A minibinder against a Streptomyces serine protease

The starting design was a 74-residue minibinder that laid two helices across a Streptomyces serine protease, or possibly one domain of it.

Target: MLSHEDALAEARAFLDRTLTDGQYTIVLQPELTKEHAVAWAVRFDSQEHLDTGDMTRAPFTRVVIVPKDGAEPPYFPPSHLSVAELNARLAGPAGSAGPAPVASGT

Starting design: SEERRALEKRRDELLAEYQEKHDEFVERAIVVHDEYQGGGKPSDKATDRELLKMFESAEKVLYEVLDVMDKLAQ

Predicted complex (target, then binder):
């Protein structure tokens, strides 16, 4: 059974390995993190968005679901675009050698 | 049970609604992102508030999904 502190640590590790393009300084928001019976809904944002209020500097998704039983890994809420596709859109053309979308299910 | 199946159906309906609202937010956010960063346009607070409202609309539905999942775990 994962505590609040454990859930924050699991979310940090998940975000560090999943949001790797370097455009965000990820900030966990424990005060906005919500406990449900089955999971923690760990809130996060980018420091860039928090500093400016510019929504284009924020991640497209700002919640990680961390199951309490610890048997399942953390995950993003389902969306029609994969996390890789969302990250590629935020990186823009300046950091890309060309169109190279990679679909990643989950 | 009939009540469990109704909750599962409700969860799936809410999840589909979340995905639709999140997709609307993403499509708008990409257009704005391209105008701000790709087009050199400075950010605008009215547009940022519009995007925040769209994001929060999807987030509200997500928390409803989690509420239903809590009931299913009971």

The binder's first helix ran along the target's Pro77, Pro78 and His80 and covered its Phe60. The second reached from the target's Met55, past Arg43, to the loop bearing His36. All structures and outcomes here are a computational model's predictions, and none was measured in a laboratory.

The first mutant had threonine in place of Ile30 and glutamate in place of Asp70, and computed binding went far down. No reliable pose emerged. Ile30 had packed against the target's Phe60 and Arg89, while Asp70 had hydrogen-bonded to its His36 and the backbone of Ala37 and Val38. Either a smaller, polar residue or a longer acid could have spoiled the fit.

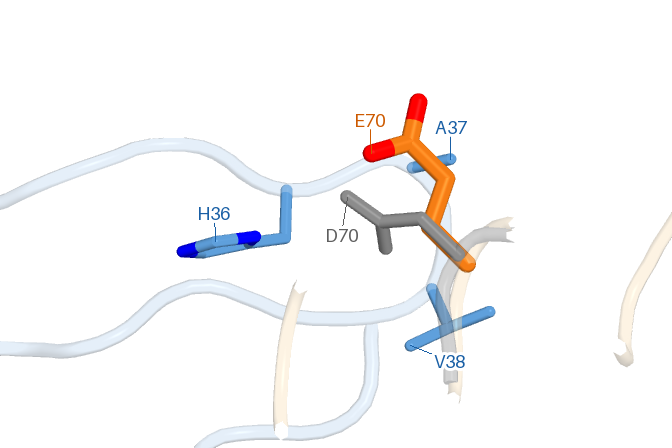
Glutamate in place of Asp70, overlaid on the earlier pose near target His36, Ala37 and Val38, with the old side chain gray, the new orange and the target blue. These views use one predicted model apiece and draw its polar contacts as dashes; the text follows the consensus of the predictions, so the two can differ.

Isoleucine in place of Asp48, with asparagine in place of Phe55, was predicted to weaken binding severely. The original residues had rested on the target's Met55 and Arg62, respectively. Losing the aromatic face against arginine may have mattered, but the model could not place this mutant with confidence.

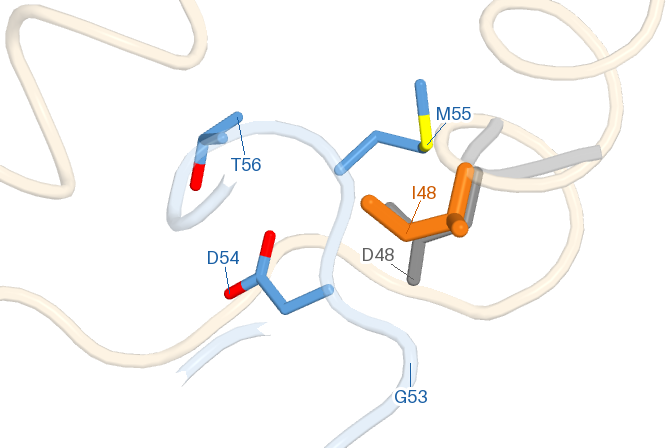
Isoleucine in place of Asp48, overlaid on the earlier pose near target Gly53 through Thr56.

With phenylalanine in place of Tyr63 and lysine in place of Met69, predicted affinity was lower. Phe63 kept the target's Lys34 and added His36 and Ala41, while position 69 stayed peripheral. Elsewhere, the binder's His22 lost its hydrogen bond to the backbone of target Phe60, and some packing disappeared, perhaps outweighing the local gain.

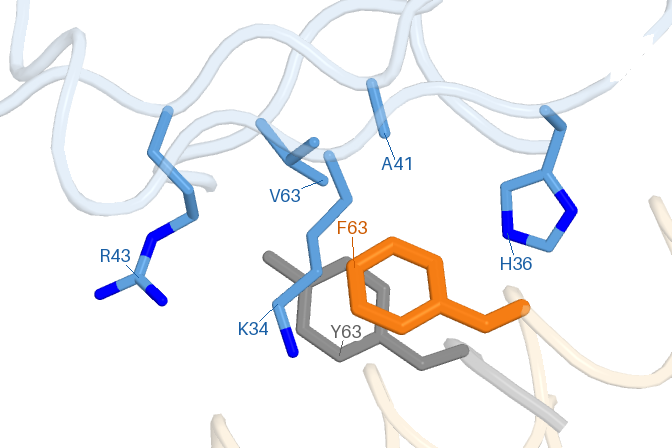
Phenylalanine in place of Tyr63, with target Lys34, His36, Ala41, Arg43 and Val63.

Isoleucine in place of Tyr36 and valine in place of Leu52 left computed binding about the same. Ile36 settled onto the target's Met55 and Thr56, where tyrosine had only grazed the surface, but the shorter Val52 let go of Met55. These changes may have offset each other.

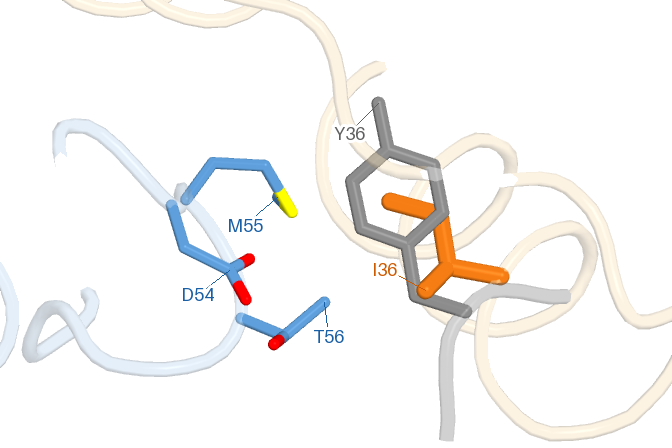
Isoleucine in place of Tyr36, with target Asp54, Met55 and Thr56.

A mutant with alanine in place of Gln37 and asparagine in place of Asp48 performed on a par with the starting design in silico. Position 37 hardly met the target either way. Asn48 kept the packing on target Met55, added Asp54, and hydrogen-bonded to the backbone of Gly53 and Met55, without a net benefit for this pair.

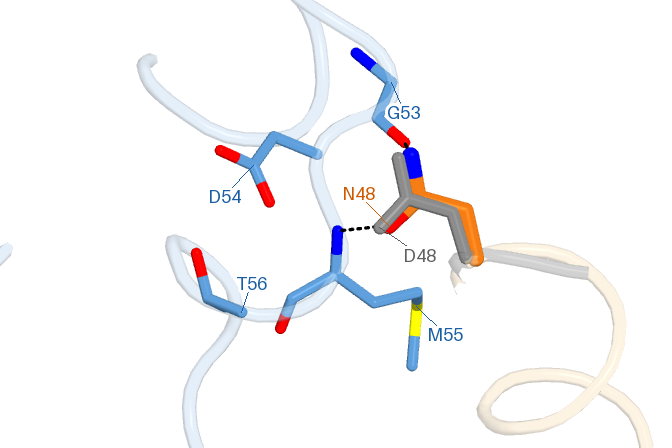
Asparagine in place of Asp48, with target Gly53 through Thr56.

Serine in place of Asp67 was computed to be neutral. Both side chains only brushed the target's His36, so there was apparently little to lose in this setting.

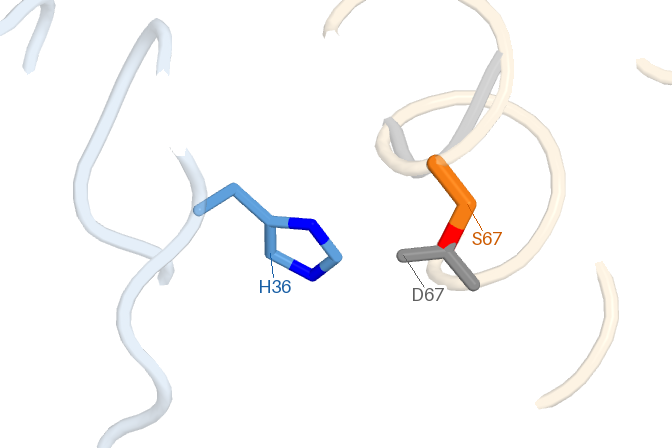
Serine in place of Asp67 beside target His36, with the old binder overlaid on the new pose.

Asparagine in place of Tyr18, together with leucine in place of Met69, underperformed in silico and yielded no dependable pose. Tyr18 had lain against the target's Pro77, whereas Met69 had scarcely reached Val38 and Tyr75. Aromatic rings pack well on proline, making the short asparagine a plausible but unproven cause.

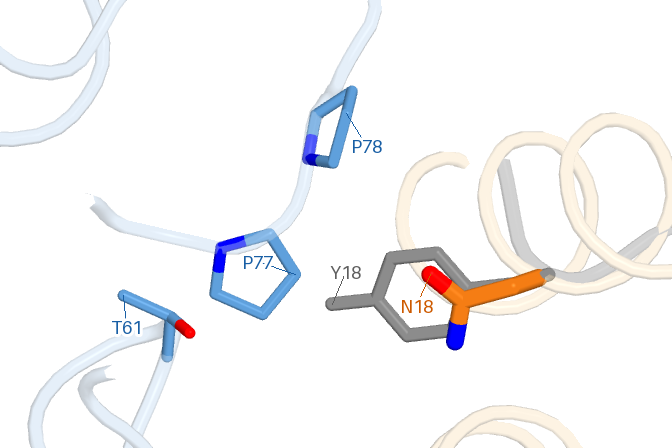
Asparagine in place of Tyr18, overlaid on the earlier pose near target Thr61, Pro77 and Pro78.

Leucine in place of Glu59 and asparagine in place of Asp70 were computed to be strongly unfavorable, and the binder's placement became uncertain. Leucine could not reproduce Glu59's salt bridge with the target's Arg43. Asparagine removed a negative charge that had faced the backbone NH groups of the target's His36 loop. Either loss could have contributed.

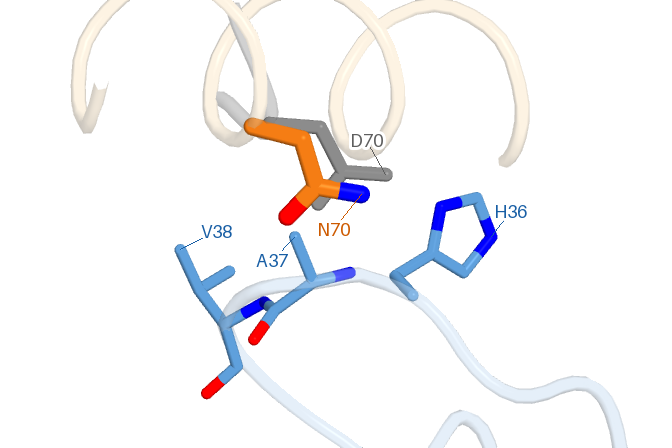
Asparagine in place of Asp70, overlaid on the earlier pose near target His36, Ala37 and Val38.

Isoleucine in place of Leu52 made little difference to predicted affinity. Both packed on the target's Met55, suggesting that this contact tolerated different branching in a hydrophobe of the same size.

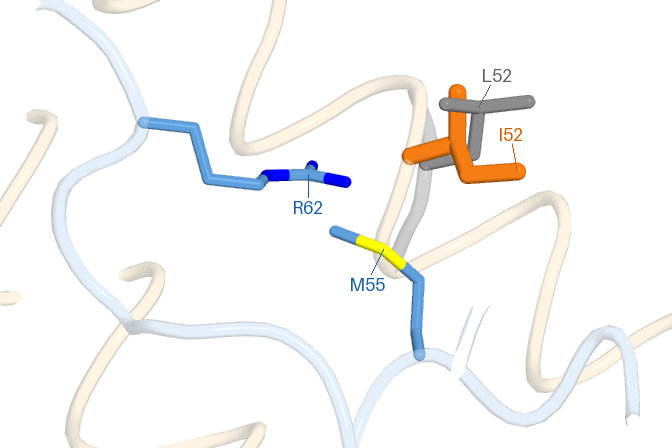
Isoleucine in place of Leu52, with target Met55 and Arg62.

With arginine in place of Tyr18 and glutamine in place of Asp48, computed binding held steady. Arg18 preserved the packing on target Pro77 and hydrogen-bonded to the Pro78 backbone. Gln48 added hydrogen bonds to target Asp54 and the Met55 backbone. The binder's Glu59 lost its salt bridge, however, possibly cancelling these gains.

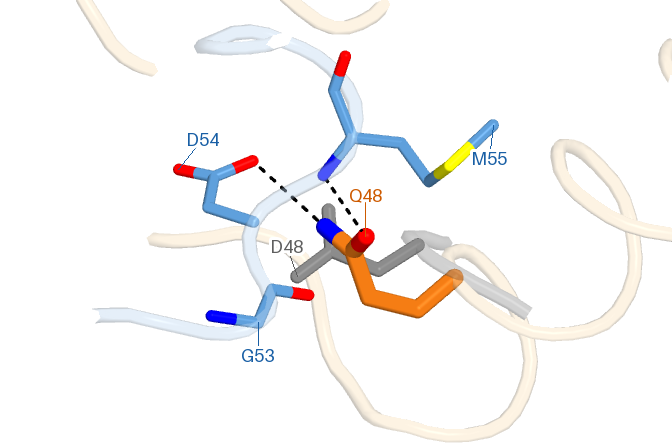
Glutamine in place of Asp48, with target Gly53, Asp54 and Met55.

Glycine in place of Ala29, paired with asparagine in place of Asp48, outperformed the starting design in silico and became the running best. Asn48 again hydrogen-bonded to the backbone of target Gly53 and Met55, as an amide donor can, while Gly29 largely gave up alanine's contact with target Phe60. Since Asn48 had appeared in a neutral pair earlier, the contacts did not fully explain the gain.

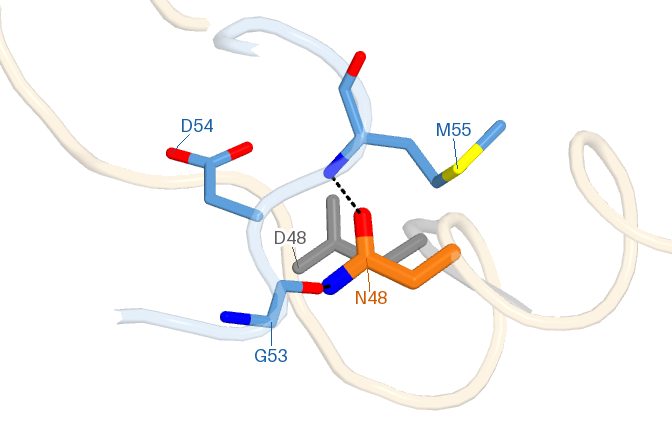
Asparagine in place of Asp48, with target Gly53, Asp54 and Met55.

On that background, glutamate in place of Asp70 left predicted affinity essentially unchanged. The longer acid packed on the target's Ala37 and Val38 but lost aspartate's hydrogen bonds to that loop. Those bonds thus seemed dispensable here, casting suspicion on Thr30 in the first mutant, although the backgrounds differed.

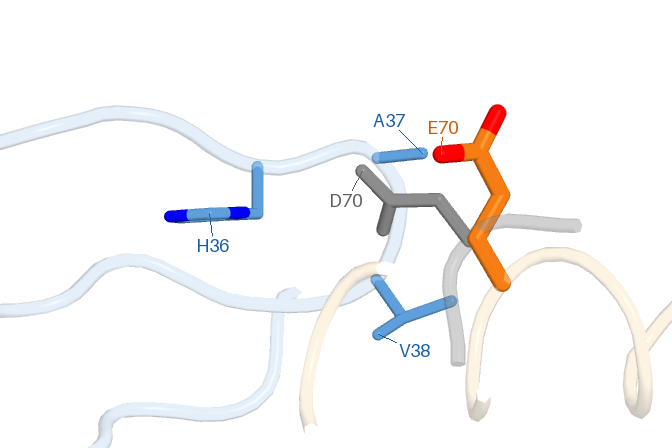
Glutamate in place of Asp70, with target His36, Ala37 and Val38.

Isoleucine in place of Leu66 and glutamate in place of Asp67 were predicted to weaken binding. Ile66 still packed on the target's His36, but Glu67 lost the hydrogen bond that Asp67 made to it in the running best. The extra length may have misplaced the carboxylate, though the branching of Ile66 could also have mattered.

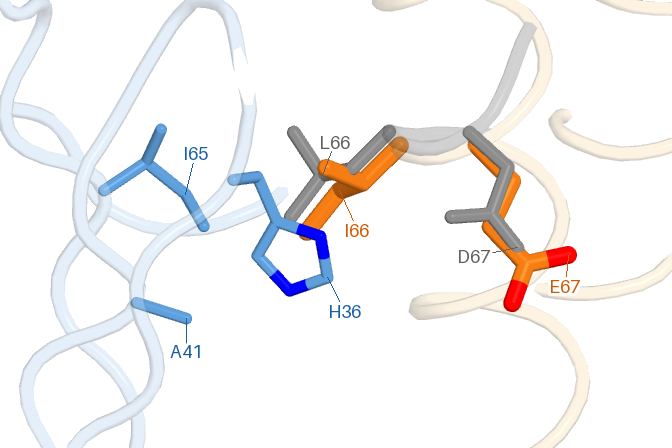
Isoleucine in place of Leu66 and glutamate in place of Asp67, with target His36, Ala41 and Ile65.

Predicted affinity was much lower with leucine in place of Ile30 and phenylalanine in place of Asp67. Leu30 retained the target's Phe60 and Arg89, while Phe67 could not hydrogen-bond to its His36 and only skimmed it. These modest contact changes left the size of the drop unexplained.

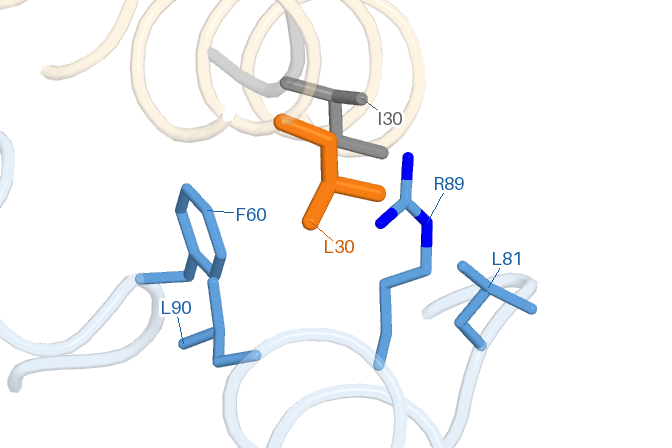
Leucine in place of Ile30, with target Phe60, Leu81, Arg89 and Leu90.

Lysine in place of Pro42 and phenylalanine in place of Leu62 were computed to be favorable, and both entered the running best. Lys42, in the binder's loop, made no lasting contact. Phe62 kept the target's Pro77 and exchanged Val63 for Ile65 and Pro78, while the binder's Gln19 gained a hydrogen bond to the Pro78 backbone. The larger ring probably suited this nonpolar patch, though its effect was not isolated.

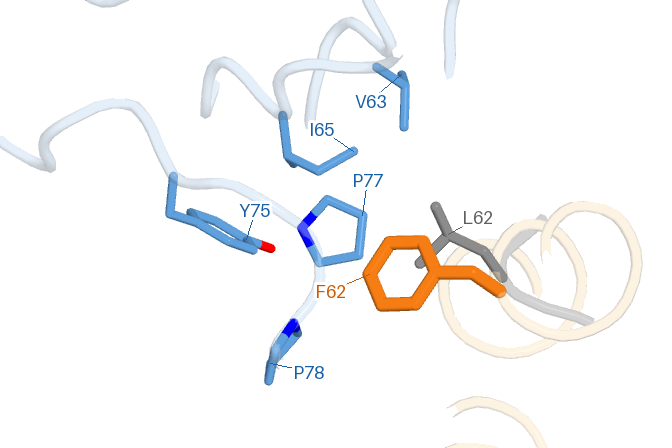
Phenylalanine in place of Leu62, with target Val63, Ile65, Tyr75, Pro77 and Pro78.

With tyrosine in place of Phe25, computed binding went up, and this mutation was carried forward too. The ring still packed on the target's Met55 and Phe60, and its new hydroxyl hydrogen-bonded to Arg62. The gain likely came from adding a polar contact while preserving the aromatic fit.

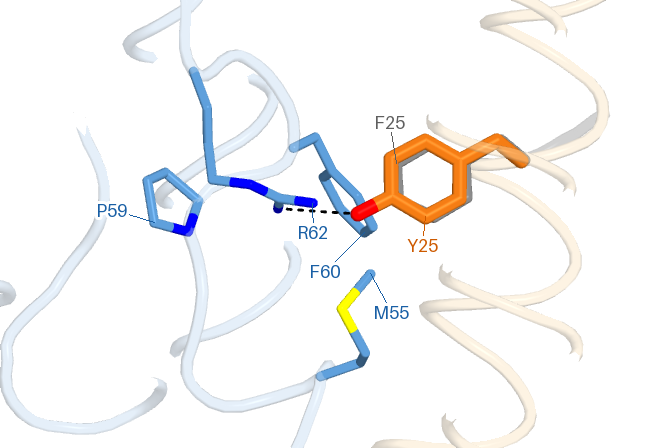
Tyrosine in place of Phe25, with target Met55, Pro59, Phe60 and Arg62.

Alanine in place of Tyr36 underperformed the running best in silico. By then Tyr36 packed on the target's Asp54 and Thr56, and alanine held neither. Together with the earlier tolerance of isoleucine, this suggested that the position needed bulk, though not necessarily a ring.

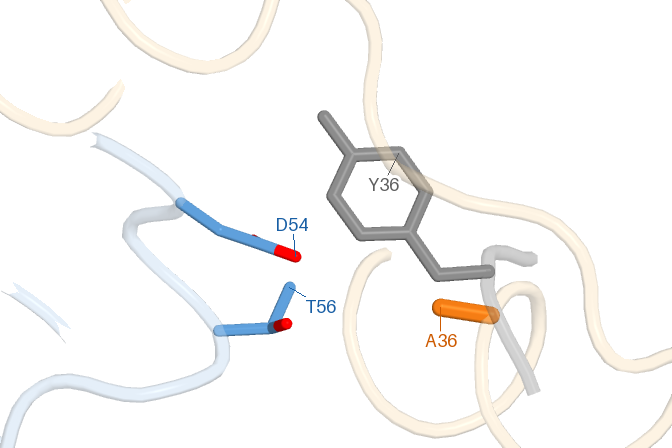
Alanine in place of Tyr36, with target Asp54 and Thr56.

Glutamate in place of Gln19 and asparagine in place of Asp67 sent computed binding sharply down. Gln19 had hydrogen-bonded to the target's His80 and Pro78 backbone, but glutamate, which cannot donate to a backbone carbonyl, made only glancing contact. Asn67 lost the bond to target His36, and the binder's Tyr25 lost its bond to Arg62. The two mutations' shares could not be separated.

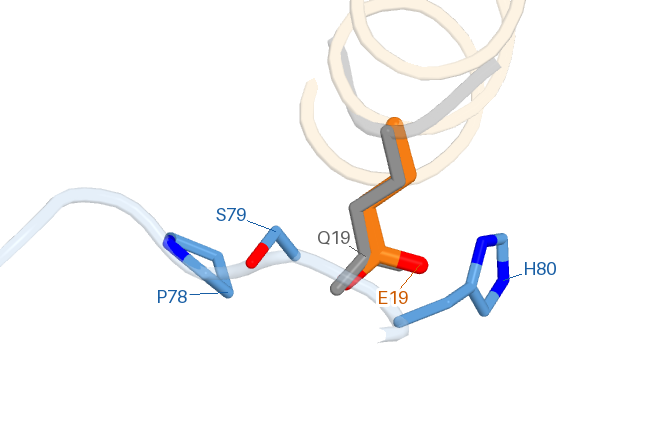
Glutamate in place of Gln19, with target Pro78, Ser79 and His80.

The best design overall carried Tyr25, Gly29, Lys42, Asn48 and Phe62. Its interface was modelled confidently, and its predicted affinity was far higher than the starting design's.

Final design: SEERRALEKRRDELLAEYQEKHDEYVERGIVVHDEYQGGGKKSDKATNRELLKMFESAEKVFYEVLDVMDKLAQ

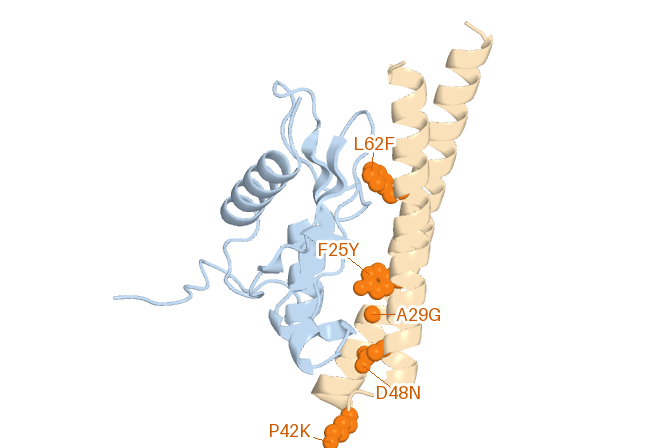
The final complex, with the target pale blue, the binder pale orange and side chains differing from the start as orange spheres.

The predictions favored a binder that covered the target's Met55, Phe60 and Pro77–Pro78 with nonpolar surface and hydrogen-bonded around the edges. The clearest single gain was tyrosine at binder position 25, packing while reaching target Arg62. Position 36 needed bulk against target Thr56, and position 52 accepted leucine or isoleucine against Met55. Evidence from paired mutations supported phenylalanine at 62, a large residue at 18 against target Pro77, isoleucine at 30 against Phe60, and phenylalanine at 55 against the target's arginines.

Among the binder's polar positions, the predictions favored amides at 19 and 48 facing target backbone, glutamate at 59 by Arg43, and an acid at 70 by the His36 loop. Position 67 suited aspartate and tolerated serine early on. They argued against alanine at 36 and, less certainly because the mutations came in pairs, against glutamate at 19, asparagine at 18 or 55, threonine or leucine at 30, uncharged residues at 59 and 70, and glutamate, phenylalanine or asparagine at 67.